Antibody substitutions against 8-oxo-dGTP diphosphatase

The target is 8-oxo-dGTP diphosphatase from Actinomycetota: MKTVVGAAIVRDGKLLAQQRAWPADAAGKWELPGGRVEPDESEVDALRRECVEELDVAISVGERVGPDVPLPGGSVLRIYAALLDAAAEPRAVEHRNLRWLGADELSDLDWLPADRVLIPDLVALL

The starting antibody Fv, numbered sequentially along each chain, is: VH: EVQLVQSGAEVKKPGESLKISCKGSGYTFRIYYIGWVRQMPGEGLEWLGIIFPHKANTKYSPSFQGQVTISVDKSINTAYLHWSSLKASDTAMYFCARVEIEALNLRQESRWFDPWGQGTLVTVSS VL: EIQMTQSPSTLSASVGDRVTITCRASQSIEKTLAWYQQKPGKAPKLLIYKGTTLQSGVPSRFSASGSGTEFTLTISGLQPDDFATYYCQQSHGGLFAFGQGTKVEIK

The predicted pose of the binder on its target:
């Protein structure tokens, strides 16, 4: 079973979301930072690596948020709460855009399907 | 399996420069802070500073700001502690350690050192 | 500037004794506390993190309690291998600060 991890990064009561630039069927849709767990890699280390690669930042990983969400192809999405290092300035390395969202703004975005499932849990987190 | 290996003991004279090293293995070096900790003869532990290897972001203890330089070469998984001009009061044991970070909640993280390097004894005498 | 004060500075105990070391913070640090053991000539070894969580591989005779400003490390059934100096370390403010250490001497 393959695991995909995502970080619910919270700062000042807002959640960081990132907008996909590619591929064509995902371009313009929003997701949480993250990616696939590599062989011999813990879920926490995968989150740290993905946030370095996608945002140029260190994170501190906290507790799980919401349930496991099935993905097409038999993979599972697992979300963790996370904080930024106090001085961190996240930067969209590969994504089209970044947004900091309040709880009342989450449902307004065009999320990828799996991330959309988690909106109630993300609202409750904030 | 995670290891930090430090360079060997040094005997120096006041005014000389020195660079000691700390090589990490068994983990993804660039995604964890590395810290330096000093222990003067017969005394306790004092943190000097930390560095995030990905972009070489450093933070120094106020007591040591401007006295030492922390740097990194992530291509060889090595952090450095550097003095441009040693003083007799720099005589101490110097440890490097990996900084672990975990979010306790949405506003607070906990940080600790694990694992530690074996230490480098620096002796500065005329 | 959060100060960490350990007590006692030194204690002597016999094998089998229950030993308690106290670390006090000058203001609340929640559970941002770690405990280390250090033997002469060696690097510190992590025992406890996040206030009360026992590090993997550390014997169960070690335990810790506390939150806020007062924290304790307890060794139940002291062993000869436990002769060492023990340090607490906060990470709430100023990134880090260590206590001054407690030397445990075995009779």
């Amino acid at each position: 079973m393959k695991t995909v991890v995502g970080a619910a990064i919270v700062r000042d009561g807002k959640l960081l979301a990132q907008q996909r630039a590619w591929p064509a069927d995902a371009a313009g849709k929003w997701e949480l930072p993250g990616g696939r767990v590599e062989p011999d890699e813990s879920e926490v280390d995968a989150l740290r690596r993905e946030c370095v690669e996608e945002l140029d930042v260190a994170i501190s990983v906290g507790e799980r948020v919401g349930p496991d969400v099935p993905l097409p192809g038999g993979s599972v999405l697992r979300i963790y709460a996370a904080l930024l290092d106090a001085a961190a300035e996240p930067r969209a390395v590969e994504h089209r855009n970044l947004r900091w969202l309040g709880a009342d703004e989450l449902s307004d975005l065009d999320w990828l399907p799996a991330d959309r499932v988690l909106i109630p849990d993300l609202v409750a987190l904030l | 399996e995670v290891q930090l290996v430090q360079s060997g003991a040094e005997v120096k004279k006041p005014g000389e420069s020195l660079k000691i090293s700390c090589k990490g293995s068994g983990y993804t070096f660039r995604i964890y802070y590395i810290g330096w900790v000093r222990q003067m003869p017969g005394e306790g532990l004092e943190w000097l500073g930390i560095i995030f290897p990905h972009k070489a972001n450093t933070k120094y203890s106020p007591s040591f700001q401007g006295q030492v330089t922390i740097s990194v070469d992530k291509s060889i998984n090595t952090a450095y502690l550097h003095w441009s001009s040693l003083k007799a009061s720099d005589t101490a044991m110097y440890f490097c350690a990996r900084v672990e970070i975990e979010a306790l909640n949405l506003r607070q993280e906990s940080r600790w050192f694990d694992p530690w390097g074996q230490g480098t004894l620096v002796t500065v005498s005329s | 500037e959060i100060q960490m004060t350990q007590s006692p500075s030194t204690l002597s105990a016999s094998v089998g004794d229950r030993v308690t070391i106290t670390c006090r913070a000058s203001q609340s640090i929640e559970k941002t506390l770690a405990w280390y053991q250090q033997k002469p000539g060696k690097a510190p070894k992590l025992l406890i993190y996040k206030g009360t969580t026992l590090q993997s591989g550390v014997p169960s005779r070690f335990s810790a309690s506390g939150s806020g400003t007062e924290f304790t490390l307890t060794i139940s059934g002291l062993q000869p291998d436990d002769f060492a100096t023990y340090y607490c370390q906060q990470s709430h403010g100023g990134l880090f600060a260590f206590g001054q250490g407690t030397k445990v001497e075995i009779k």

All structures and changes in binding here are computed predictions, not measurements.

Round 1. Judge heavy Y33R: does predicted binding drop from the starting reference?

Result: Yes, it drops. Heavy Tyr33 only grazes target Ala58 and Asp85, whereas arginine forms a salt bridge with Asp85. However, heavy Lys59 loses its own bridge to Asp85, and heavy Phe52 and His54 lose packing against target Val52 and Asp56. The new charge may disturb more than it adds.

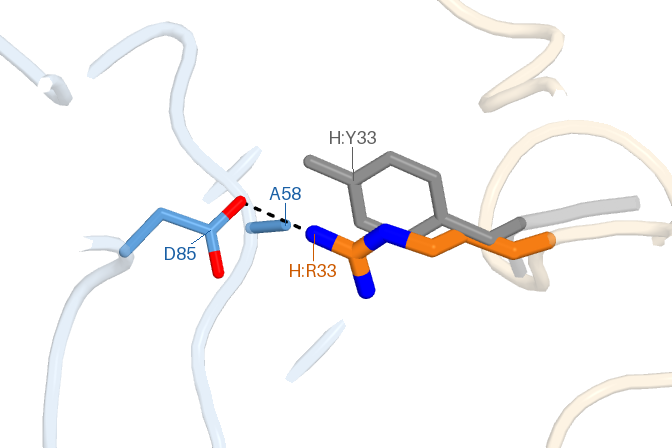
Heavy Y33R near target Ala58 and Asp85, with the old side chain gray, the new one orange and target residues blue. In every panel, a dashed line is a polar contact in that particular model; some don't hold up in repeat predictions, and the text doesn't count them.

Round 2. Rank heavy Q108E against the reference: which is predicted to bind more strongly?

Result: Neither; they look equivalent. Both side chains merely brush target Leu83. Heavy Lys59 again loses its bridge, which suggests that it is dispensable.

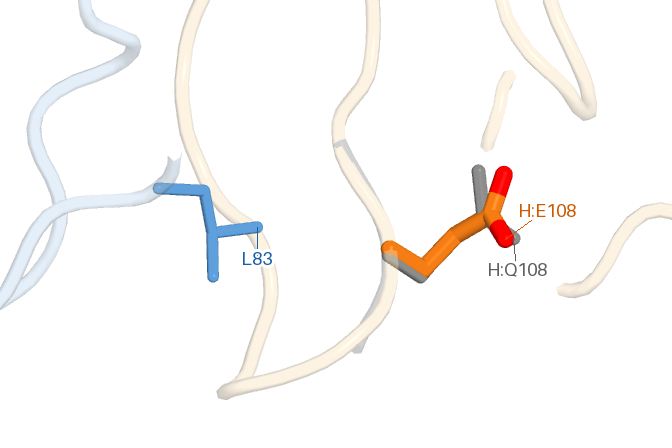
Heavy Q108E beside target Leu83.

Round 3. Would heavy R30D, I101H and R107F together be worth keeping?

Result: No, predicted binding declines. Heavy His101 adds hydrogen bonds to target Arg48, Ser60 and the Ile59 backbone, while position 107 stays peripheral and the heavy Lys59 bridge disappears. Replacing heavy Arg30 removes a salt bridge to target Glu53, which would repel aspartate. That is a plausible cause, though it is not isolated.

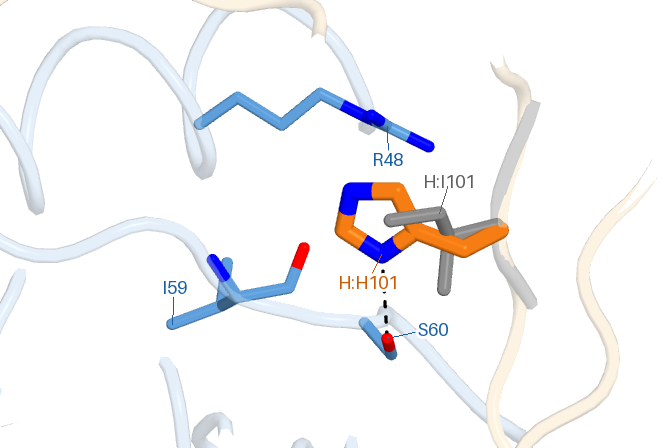
Heavy I101H with target Arg48, Ile59 and Ser60.

Round 4. True or false: the heavy R30D, Y33R and K59R variant is predicted to bind less tightly than the reference.

Result: True, and by a wide margin. Heavy Arg33 pairs with target Asp85, but heavy Asp30 and Arg59 hold no steady contact, and heavy Glu109 loses its hydrogen bond to target Ser60. Y33R is unfavorable alone, and losing the bridge to target Glu53 may compound the damage.

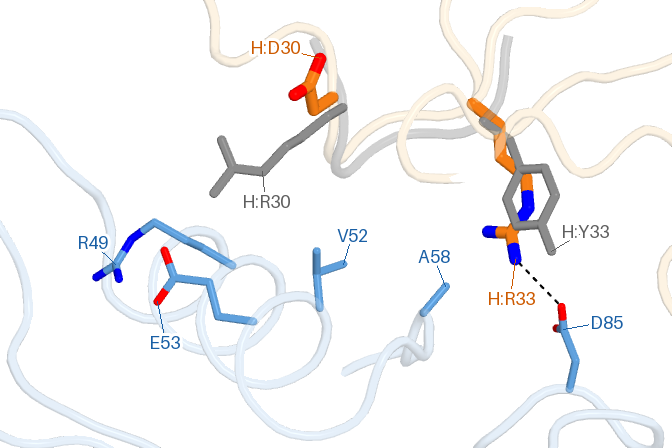
Heavy Y33R and R30D near target Glu53, Ala58 and Asp85.

Round 5. Judge heavy Y33F: does predicted binding drop?

Result: No, it climbs, and this variant becomes the reference. Without the hydroxyl, the ring rests against target Ala58 instead of grazing it. This small nonpolar patch appears to prefer a plain aromatic ring to tyrosine or arginine. The gain comes despite loss of the heavy Lys59 bridge.

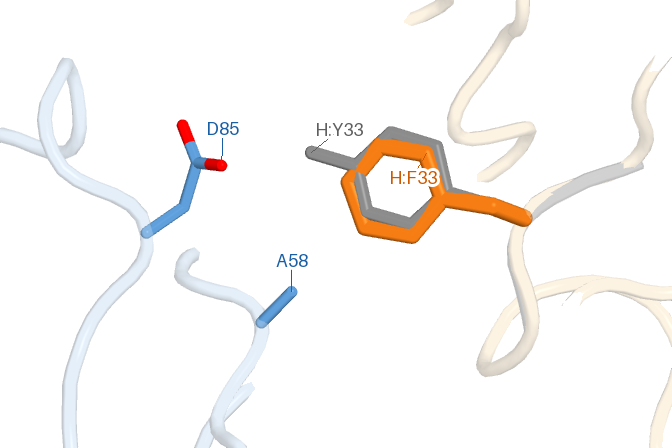
Heavy Y33F near target Ala58 and Asp85.

Round 6. Rank heavy K55Y, I101N and R111N together against the reference: which should bind more strongly?

Result: The reference is predicted to be stronger. Heavy Tyr55 hydrogen-bonds to the backbone of target Asp56 and Val57, and heavy Asn101 to target Arg48 and Ser60. But salt bridges from heavy Lys55 to target Asp56 and from heavy Arg111 to target Asp85 vanish, as does packing by heavy His54. The new bonds may not repay these losses.

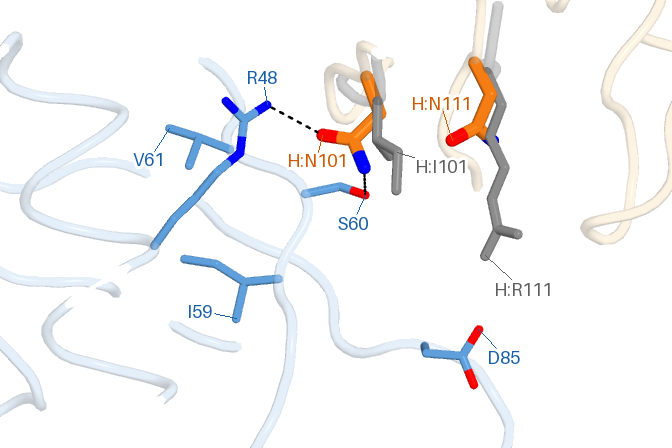
Heavy I101N and R111N with target Arg48, Ser60 and Asp85.

Round 7. If heavy F52W were adopted, would it be worth keeping?

Result: No, modelled binding weakens. Tryptophan retains target Val52 and Ala58 and reaches Val57, but heavy Ile31 loses contact with Val52, heavy His54 loses packing against target Asp56, and the heavy Arg111 bridge breaks. The larger ring probably crowds its neighbors.

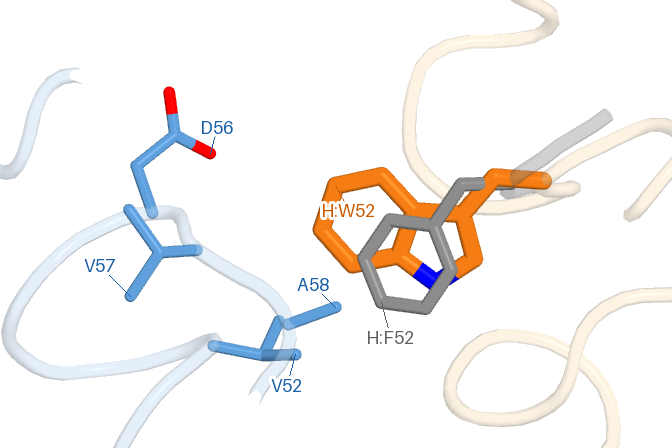
Heavy F52W among target Val52, Asp56, Val57 and Ala58.

Round 8. True or false: combining heavy I101S, E102Y and L106P loosens predicted binding.

Result: False; it tightens, and all three substitutions enter the reference. In the third heavy-chain binding loop, Ser101 offers a hydroxyl where isoleucine had none, hydrogen-bonding to target Arg48 and Ser60. Heavy Tyr102 lies against target Gly62 and Glu63, replacing a glutamate that scarcely met the target. Heavy Pro106 keeps target Val10 but gives up Leu125. Heavy Phe33 and Phe52 also extend their packing. No single substitution can take the credit.

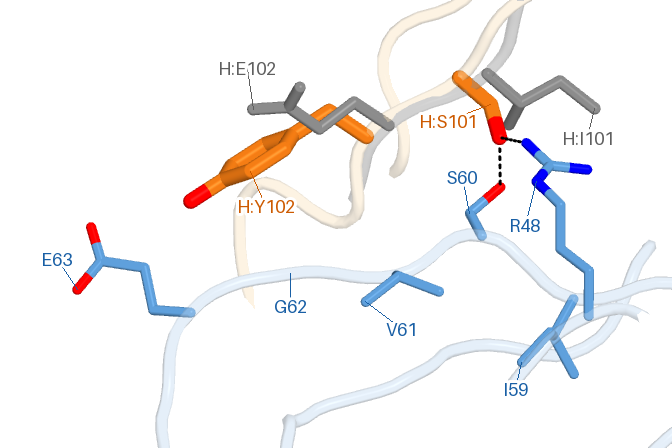
Heavy I101S and E102Y with target Arg48, Ser60, Gly62 and Glu63.

Round 9. Judge heavy S101D: does predicted binding fall?

Result: No, it holds steady, so serine stays. Aspartate forms a salt bridge with target Arg48 and keeps the bond to Ser60. Meanwhile, heavy Ile31 and Glu109 lose hydrogen bonds to those same residues, perhaps cancelling the gain.

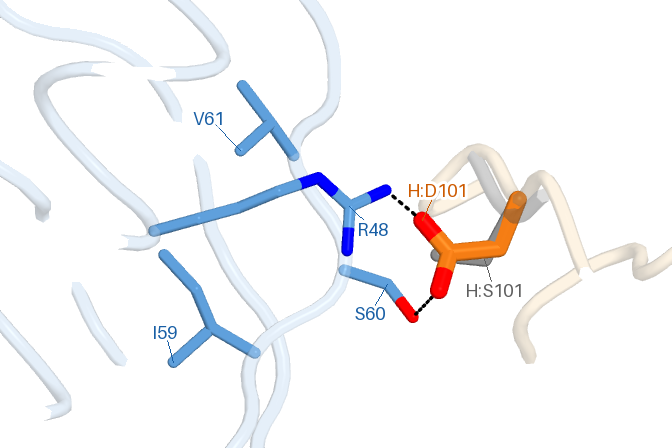
Heavy S101D with target Arg48 and Ser60.

Round 10. Rank heavy E109M against the reference: which looks stronger in the model?

Result: Neither, and the reference stands. Methionine gives up the hydrogen bond to target Ser60 but adds packing against Leu83 and removes a negative charge near Asp85. The trade seems even.

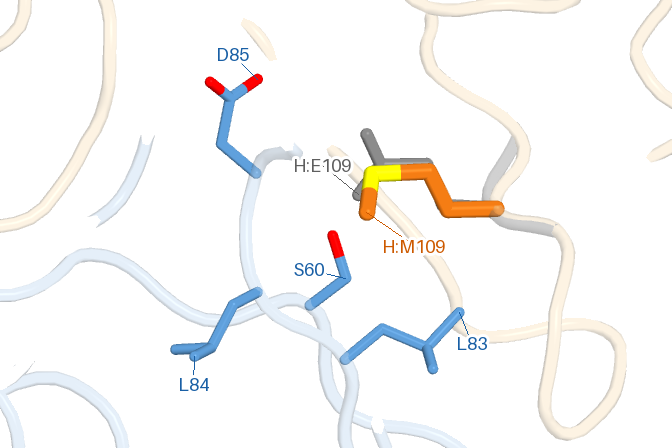
Heavy E109M near target Ser60, Leu83 and Asp85.

Round 11. Would heavy I31Y, F52L and Y102M together be worth adopting?

Result: No, predicted binding falls sharply. Heavy Tyr31 gains a hydrogen bond to target Glu53 but loses Asp45 and the backbone bond to Arg48. Heavy Leu52 retains only target Ala58, and heavy Met102 leaves target Gly62 and Glu63. Salt bridges appear elsewhere, but apparently cannot replace the lost fit.

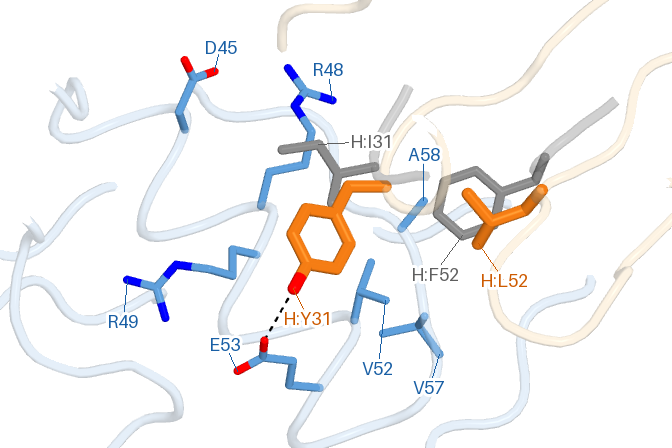
Heavy I31Y and F52L near target Asp45, Arg48, Val52, Glu53 and Ala58.

Round 12. True or false: heavy R107Y is predicted to bind less tightly than the reference.

Result: False; binding is roughly equal, and arginine remains. Arginine skims target Leu83, and tyrosine skims Leu83 and Gly13, probably too lightly to matter.

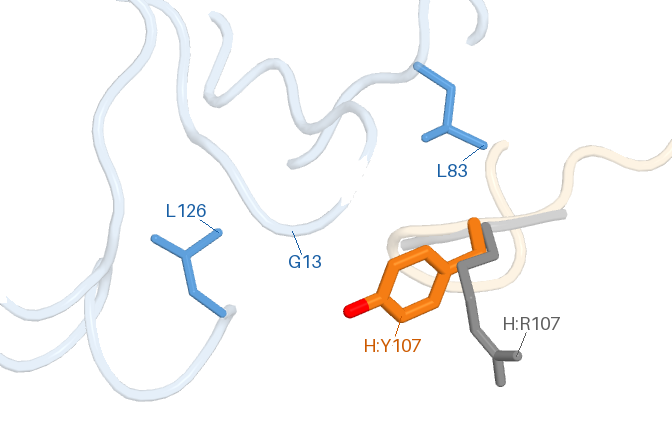
Heavy R107Y near target Gly13 and Leu83.

Round 13. Judge heavy F52A, Y102R and R111L together: does predicted binding drop?

Result: Yes, steeply. Heavy Ala52 cannot reach target Val52, Val57 or Ala58, heavy Arg102 abandons target Gly62 and Glu63, and heavy Leu111 cannot pair with target Asp85. As in round 11, the rings at heavy 52 and 102 go together, so their separate worth is uncertain.

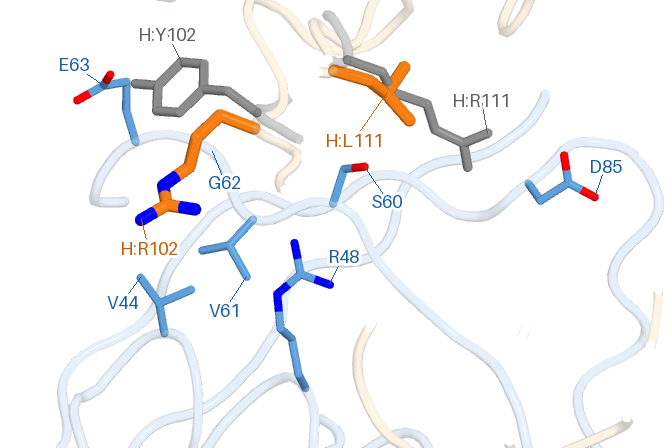
Heavy Y102R and R111L near target Gly62, Glu63 and Asp85.

Round 14. Rank heavy P106L, Q108V and R111Y together against the reference: which is expected to bind better?

Result: They look equivalent, so none is kept. Heavy Leu106 regains target Leu125, Val108 stays marginal, and Tyr111 replaces the salt bridge to target Asp85 with a hydrogen bond and packing. Heavy Glu109 loses target Ser60. Proline therefore seems inessential at 106, and a neutral partner may satisfy Asp85.

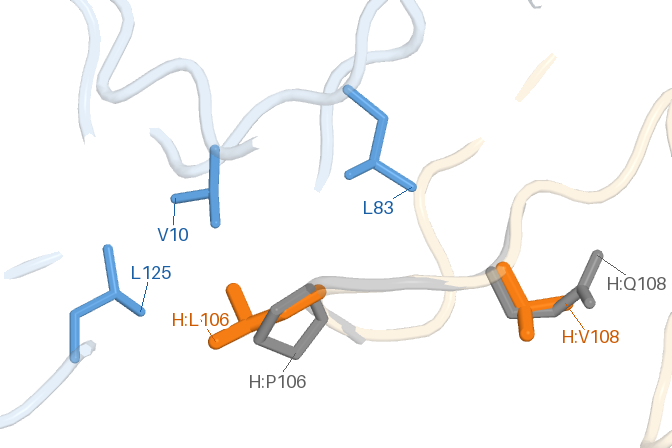
Heavy P106L and Q108V near target Val10, Leu83 and Leu125.

Round 15. If heavy Q108R were adopted, would it be worth keeping?

Result: Not especially; predicted binding barely changes. Like glutamine and glutamate, arginine only brushes target Leu83, so charge here appears unimportant.

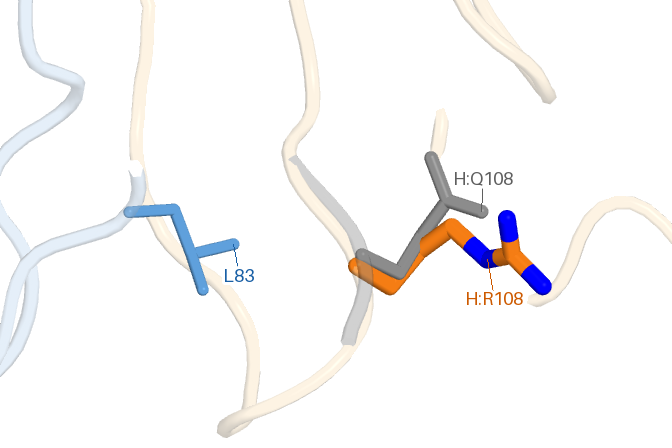
Heavy Q108R beside target Leu83.

Round 16. True or false: light E30G weakens predicted binding.

Result: False; it is about equal, and the reference stands. Neither residue makes lasting contact with the target.

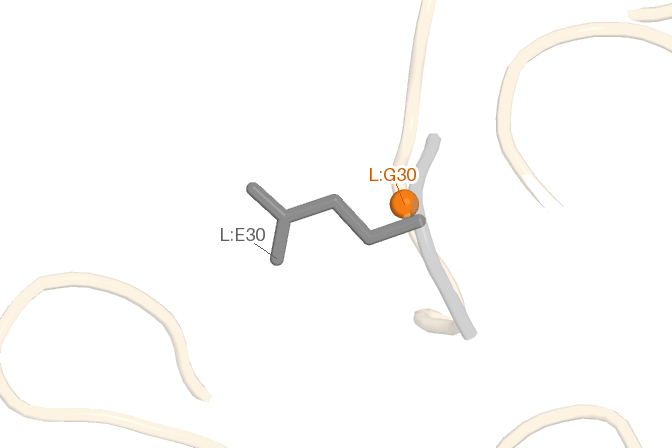
Light E30G, with no target residue close enough to draw.

The best design comes from round 8, carries heavy Y33F, I101S, E102Y and L106P, and is predicted to bind far better than the start: VH: EVQLVQSGAEVKKPGESLKISCKGSGYTFRIYFIGWVRQMPGEGLEWLGIIFPHKANTKYSPSFQGQVTISVDKSINTAYLHWSSLKASDTAMYFCARVESYALNPRQESRWFDPWGQGTLVTVSS VL: EIQMTQSPSTLSASVGDRVTITCRASQSIEKTLAWYQQKPGKAPKLLIYKGTTLQSGVPSRFSASGSGTEFTLTISGLQPDDFATYYCQQSHGGLFAFGQGTKVEIK

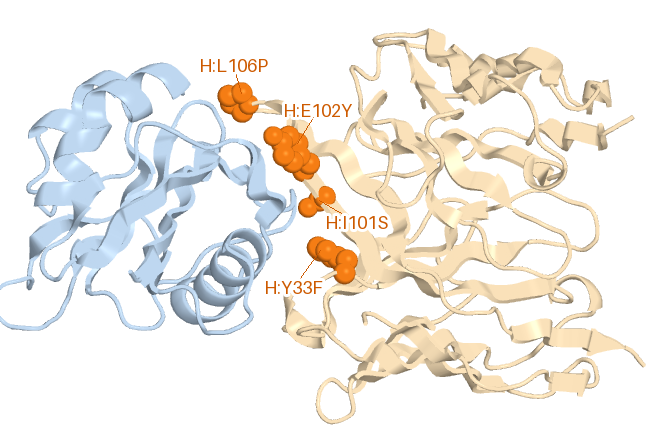
The final complex, with the target pale blue, the binder pale orange and changed side chains as orange spheres.

The predictions favor an interface carried by the heavy chain. Against the target helix from Asp45 to Glu53, they favor keeping heavy Arg30 for its charge and Ile31 and Tyr32 for packing and hydrogen bonds. The nonpolar patch of target Val52, Val57 and Ala58 suits phenylalanine at heavy 33 and 52, with heavy His54 and Lys55 beside target Asp56.

Along the target strand, they favor a small polar residue at heavy 101 for Arg48 and Ser60, tyrosine at 102 for Gly62 and Glu63, and the backbone bond from heavy Ala103 to target Val61. Proline or leucine at heavy 106 covers target Val10, and arginine or tyrosine at 111 serves target Asp85. Heavy 107 to 109 and light 30 tolerate the changes tried.

They argue against arginine at heavy 33 and tryptophan at 52. On the weaker evidence of combined substitutions, they also disfavor aspartate at 30, shrinking 52 and removing the ring at 102. A new salt bridge offers no predicted gain here when it costs neighboring contacts.